# Fitting a helical minibinder to an ADF-H domain

How can a small helical protein grip a surface that water already suits so well? This site, on an ADF-H domain-containing protein from Pezizomycotina, is rich in loops, charged side chains and polar backbone groups. A binder must make up for the water it displaces from them.

Target sequence: MVGFAVPSSEARLYTFSDETKTKLRKFRLGTSRAKDPQAVIYEIDKKTLEVRPVDDEVYNDVGSLSEELPDHAPRFILLSYPLTLDSGRLSVPYVMLYYLPITCNSEVKMLYAGAKELMRNTSEVNRIIEIDSPEDLDEIEDKLKEQ

Starting binder sequence: NYYDEYLYDYYEELWERMRRVRRENRANGGSEETQEALREATKAVRKQIREILLRKQAQQRLQ

Predicted starting complex, target first:
Amino acid sequence: MVGFAVPSSEARLYTFSDETKTKLRKFRLGTSRAKDPQAVIYEIDKKTLEVRPVDDEVYNDVGSLSEELPDHAPRFILLSYPLTLDSGRLSVPYVMLYYLPITCNSEVKMLYAGAKELMRNTSEVNRIIEIDSPEDLDEIEDKLKEQ
Amino acid sequence: NYYDEYLYDYYEELWERMRRVRRENRANGGSEETQEALREATKAVRKQIREILLRKQAQQRLQ
């Protein structure tokens, strides 16, 4: 089984605008100095296959982030979360939350699955946490500590 | 089912509009009472969307 192979004749052509790439780099470079959580939400345009932010908001608490997650569509969420580890050491994990609500249809799930690795590479995260409901964010610190 | 598709489109648009309204209310210094009311209304809309989507999934499995 080859979990990452995509036939070239069936590959979807996802794009990022130059503005979006700039926003991604700025976000990545800026989160290491933040004292509170920082999150941005990305979507795929179904017609153009463009990966883009859903708005210009940077969410700084998981409650407000949770309220913005729809039941009908997946999202890529980039999260930087300052965290005190069990050892007492301070850490600022930078992760992607791969949000796939159980109520979205298979076609849109496949759309996001096809872009997942490209989004990981473009946003320069090295860790993906899969979630399927906004309520999963209530346990985000536990999920971040599992590695 | 055309009725479910209509309702889905209606509530999805409403959810998106309410999301923008919550953002605008917060940005304009709106009261906490208003913000709470908007959150509860949004929760009700999400419940409607969730019920429609679950119904559609169940119908697809039976076909």

Every complex described here is a computed model, and every binding outcome is a prediction drawn from such models. Each mutant is made from the best design so far, the incumbent, and compared with it. Edits are always to the binder.

## 1. R23→K

The starting design has no reliable placement on the target, so the partners of binder R23, in helix 1, are unknown. What does R23→K do?

Prediction: The mutant is predicted to bind about as well, and the starting design stays. Its placement remains uncertain, leaving no contacts to interpret.

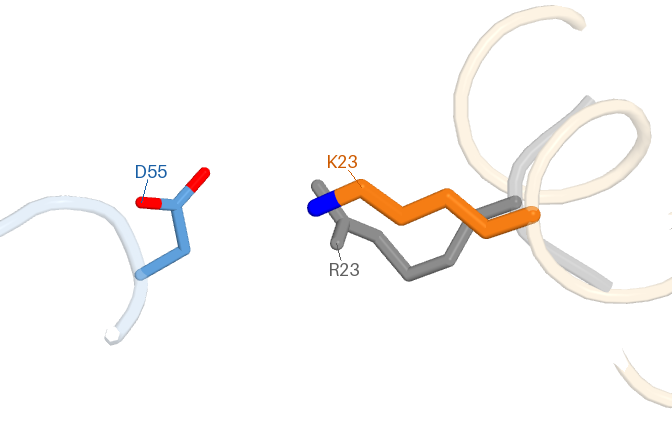
R23→K near target D55, with the old binder overlaid on the new pose, the old side chain gray, the new one orange and target residues blue. Dashes in these pictures mark polar contacts in a single prediction; the discussion ignores those that don't recur across predictions.

## 2. R46→K

Binder R46, in helix 2, likewise has no assignable partners. How does R46→K fare?

Prediction: This mutant is predicted to bind better and becomes the incumbent. Binder K46 hydrogen-bonds to the backbone of target L69 and lies against target P70 and D71. Lysine's compact tip may fit this loop more easily than arginine's broad one.

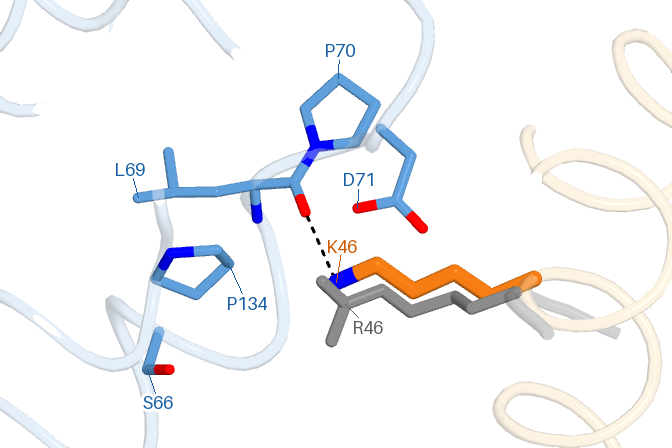
R46→K among target S66, L69, P70, D71 and P134.

## 3. R50→D

In helix 2, binder R50 forms a salt bridge with target D71. What follows from R50→D?

Prediction: Far worse binding is predicted, and the binder loses its defined position. Aspartate probably turns attraction to target D71 into repulsion.

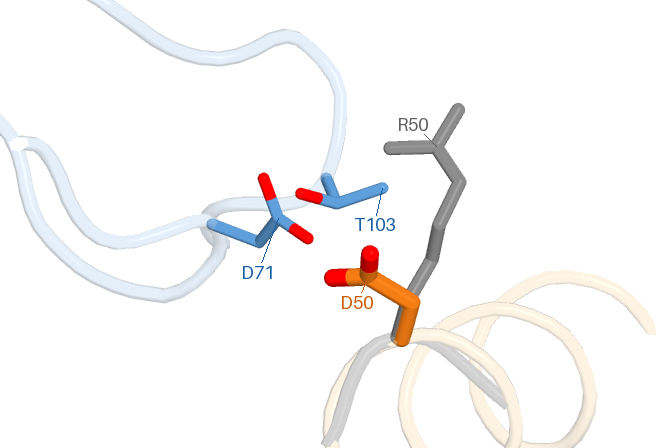
R50→D near target D71 and T103.

## 4. R39→F

Binder R39, in helix 2, rests against target E67 and pairs with its charge. What happens with R39→F?

Prediction: The mutant is predicted to bind far worse, with no dependable docking. Phenylalanine keeps the bulk but likely leaves the carboxylate without a polar partner.

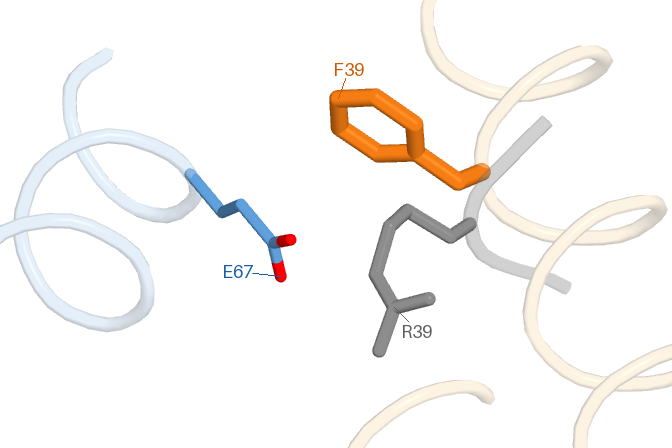
R39→F beside target E67.

## 5. W15→F

Binder W15, in helix 1, lies across target E68, P70 and H72. How does W15→F compare?

Prediction: It is predicted to bind worse. Phenylalanine still meets target P70 and H72 but loses E68, perhaps because it is smaller and lacks a hydrogen-bond donor.

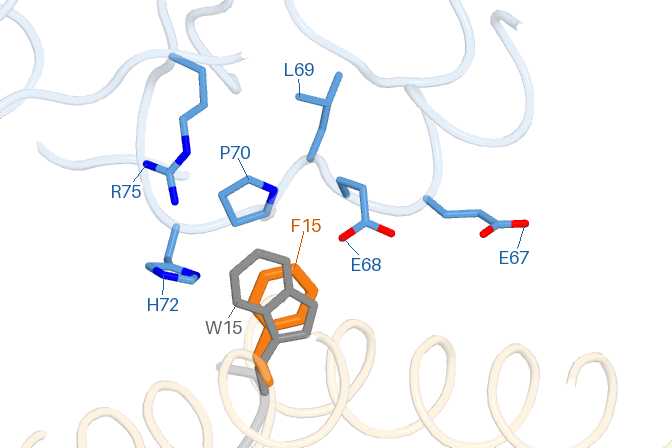
W15→F with target E68, L69, P70 and H72.

## 6. R22→E

A salt bridge joins binder R22, in helix 1, to target E68. What is the effect of R22→E?

Prediction: Binding is predicted to be far worse, and no clear arrangement emerges. The glutamate would face target E67 and E68, which probably repel it.

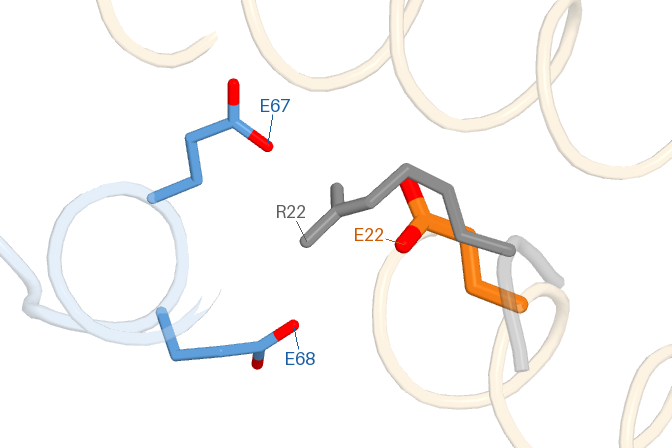
R22→E next to target E67 and E68.

## 7. R19→D/R39→Q/I49→V

Binder R19, in helix 1, pairs with target D55 and E68. In helix 2, binder R39 pairs with target E67, while binder I49 grazes target H72. What does R19→D/R39→Q/I49→V bring?

Prediction: The combination is predicted to bind far worse and cannot be placed reliably. Removing positive charges and adding an acid opposite an acidic patch is a plausible cause, though no single edit can be blamed.

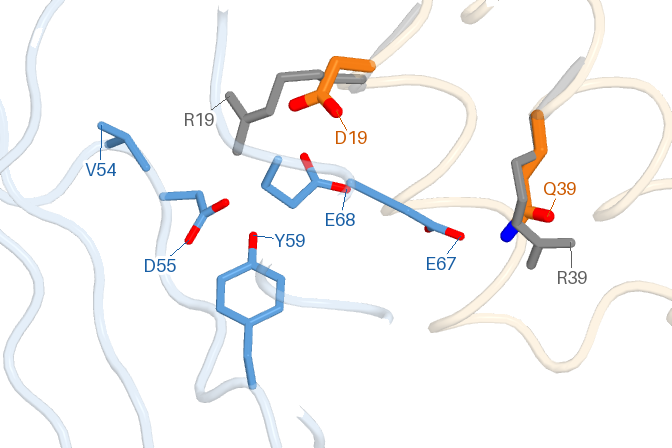
R19→D/R39→Q near target D55, E67 and E68.

## 8. E12→L/E16→I/R22→K

Along helix 1, binder E12 touches target H72, and binder E16 and R22 form salt bridges with target R75 and E68, respectively. How does E12→L/E16→I/R22→K perform?

Prediction: Predicted binding is essentially unchanged, so the incumbent stays. Binder L12 only brushes target H72, binder I16 has no lasting partner, and binder K22 pairs with target E67. Binder R19 and R23 also lose their bridges to target D55. The contacts do not explain why these losses cost so little.

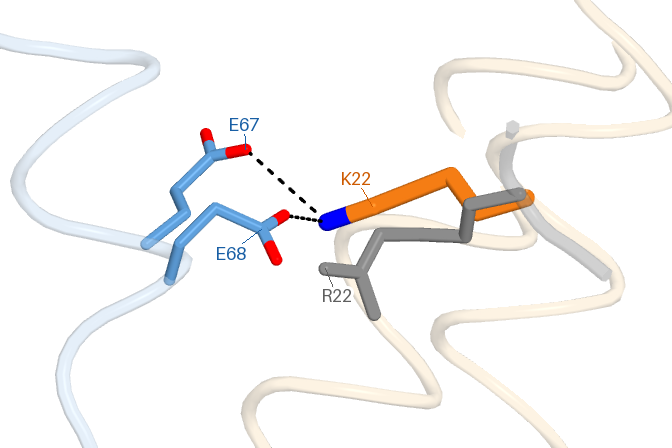
R22→K beside target E67 and E68.

## 9. W15→Y/R23→K/I49→T

Binder W15 covers target E68, P70 and H72, binder R23 meets target D55 and E57, and binder I49 skims target H72. What comes of W15→Y/R23→K/I49→T?

Prediction: This mutant is predicted to bind similarly and is not kept. Binder Y15 contacts target P70 and H72 and hydrogen-bonds to the backbone of target E68. Binder K23 keeps the bridge to target D55, binder T49 makes no stable contact, and binder Y8 gains target T103 and C104. Tyrosine's hydroxyl may supply what phenylalanine lacks, although the accompanying edits blur the comparison.

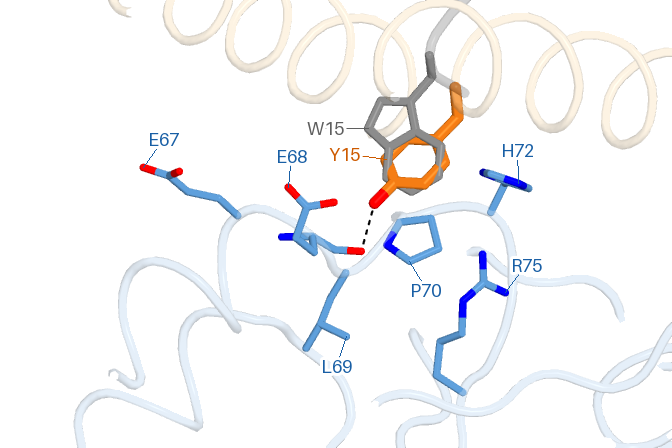
W15→Y with target E68, L69, P70 and H72.

## 10. R39→H

Binder R39 still leans on target E67 in a salt bridge. What does R39→H change?

Prediction: Binding is predicted to hold about level, leaving the incumbent in place. Histidine touches and hydrogen-bonds to target E67, while binder R22 and R26 gain bridges to target E67 and E57, respectively. A polar contact, helped by these arginines, may be enough here.

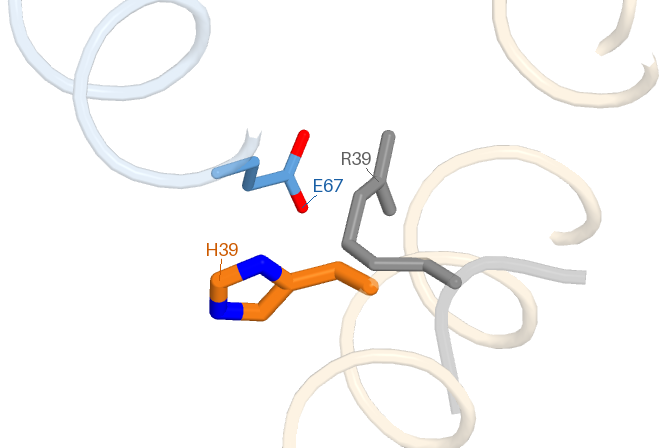
R39→H beside target E67.

## 11. W15→Q

What if W15→Q puts an amide where the binder's indole meets target E68, P70 and H72?

Prediction: The mutant is predicted to bind worse, and its position becomes uncertain. Taken with phenylalanine and tyrosine, this suggests a preference for a ring that also carries a polar group.

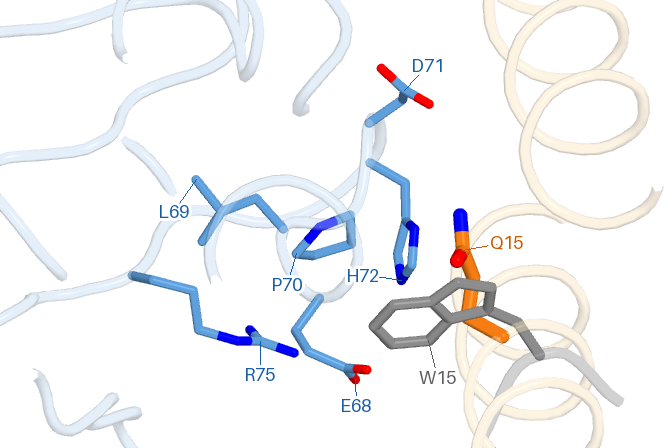
W15→Q near target E68, P70 and H72.

## 12. L53→H

Binder L53, in helix 2, nestles against target D71, H72 and T103. Where does L53→H lead?

Prediction: Worse binding is predicted. Histidine retains only target T103. Binder Y8 gains a hydrogen bond to that residue's backbone, but binder Q57 loses its bond to the backbone of target I102. Leucine's branched, nonpolar shape probably fits better between these loops.

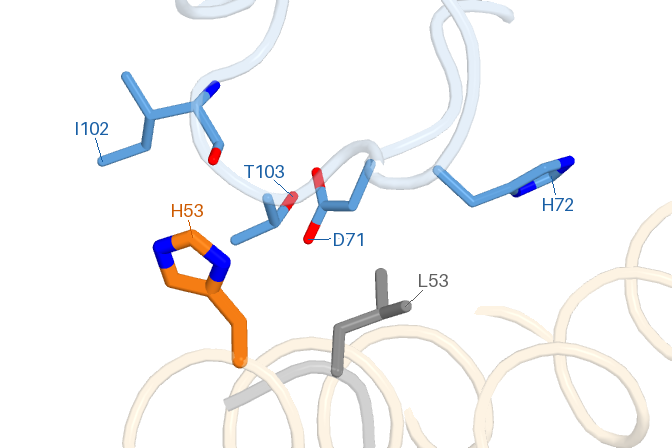
L53→H among target D71, H72, I102 and T103.

## 13. Y8→L/K46→Y/L54→S

Binder Y8, in helix 1, contacts target H72. In helix 2, binder K46 holds target L69 through D71, and binder L54 lightly meets target T103. How does Y8→L/K46→Y/L54→S fare?

Prediction: It is predicted to bind far worse, without a settled position. Losing the lysine is a reasonable suspect given mutant 2, but the other edits may contribute.

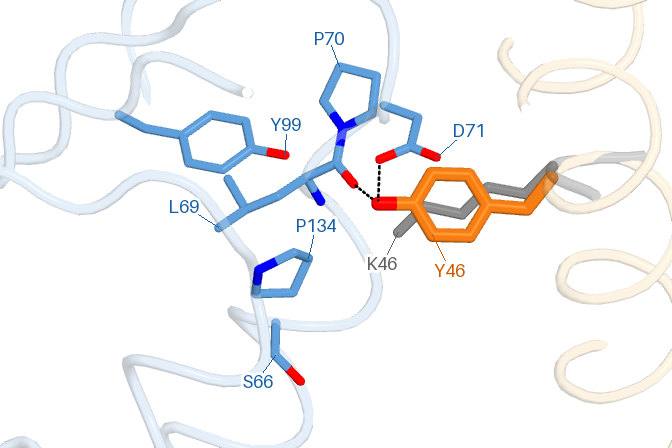
K46→Y near target S66, L69, P70 and D71.

## 14. R19→P

Binder R19 bridges target D55 and E68 from within helix 1. What does R19→P do?

Prediction: The proline mutant is predicted to bind far worse, and its docking is unresolved. Proline removes the charge and tends to disrupt helices; either effect could be responsible.

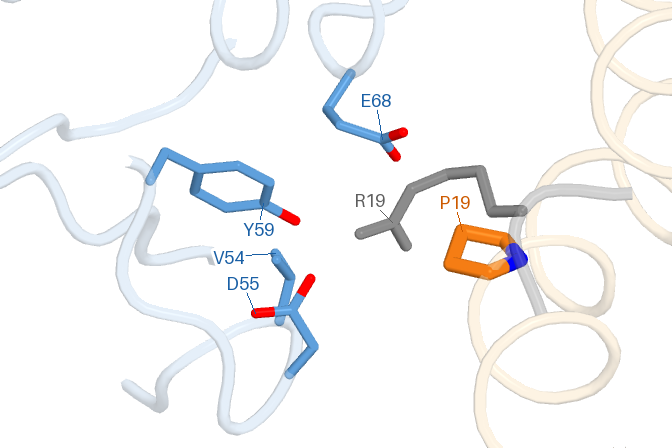
R19→P with target V54, D55, Y59 and E68.

## 15. E5→Q/M18→L/A41→K

Binder E5 and M18, in helix 1, and A41, in helix 2, have no consistent target partners. What follows from E5→Q/M18→L/A41→K?

Prediction: This mutant is predicted to bind far better, and all three edits pass into the incumbent. Binder Q5 hydrogen-bonds to target E107, while binder L18 and K41 have no regular contact. Binder Y8 settles against target T103 and C104, bonding to the former's backbone. Binder R23 loses its bridge to target D55 and its contact with E57, and binder R39 stops resting on target E67. A more positive net charge or subtly repositioned helices may help, but the edits' contributions cannot be separated.

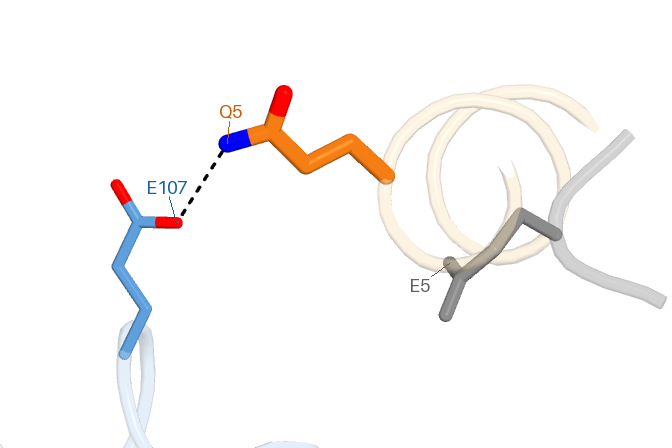
E5→Q near target E107.

## 16. E12→D

Binder E12 now hydrogen-bonds to target H72 and pairs with target R75, while sitting near the like charge of target E43. What is the effect of E12→D?

Prediction: Better binding is predicted, and the edit is kept. Aspartate preserves the bond to target H72 and switches its salt bridge to the target's own K46. The shorter side chain probably eases repulsion from target E43.

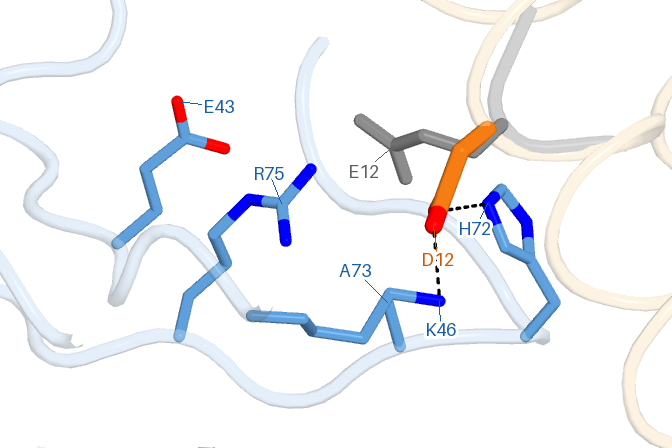
E12→D among target E43, K46, H72 and R75.

## What does this target want from a binder?

The best design overall is mutant 16, which carries E5→Q/E12→D/M18→L/A41→K/R46→K and is predicted to bind far better than the start.

Final binder sequence: NYYDQYLYDYYDELWERLRRVRRENRANGGSEETQEALREKTKAVKKQIREILLRKQAQQRLQ

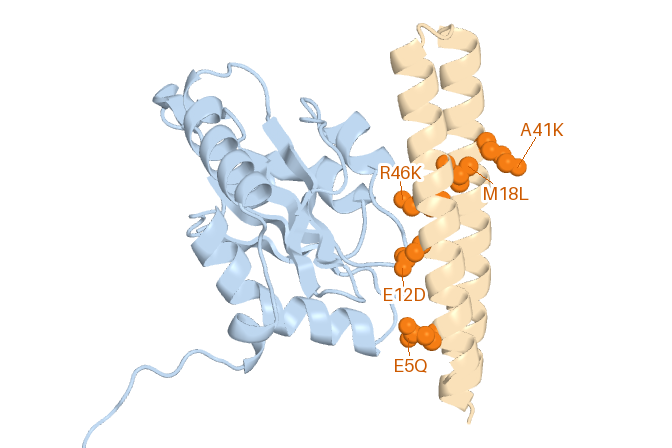
The final complex, with the target pale blue, the binder pale orange and side chains that differ from the start as orange spheres.

The predictions favor positive side chains at binder positions 19, 22 and 50, facing target D55, E68 and D71, and arginine or histidine at binder position 39, beside target E67. The target loop from L69 to H72 is best served by lysine at binder position 46 and tryptophan, or possibly tyrosine, at 15. Binder Y8, L53 and Q57 extend the interface to the loop around target T103 through close packing and bonds to its backbone.

Charge preference is local: binder D9 and D12 pair with target K46, and binder E16 with target R75. The models also favor keeping binder Q5, L18 and K41 as a set. They disfavor acids facing the acidic patch and, on the binder, proline at 19, phenylalanine at 39, histidine at 53, and phenylalanine or glutamine at 15.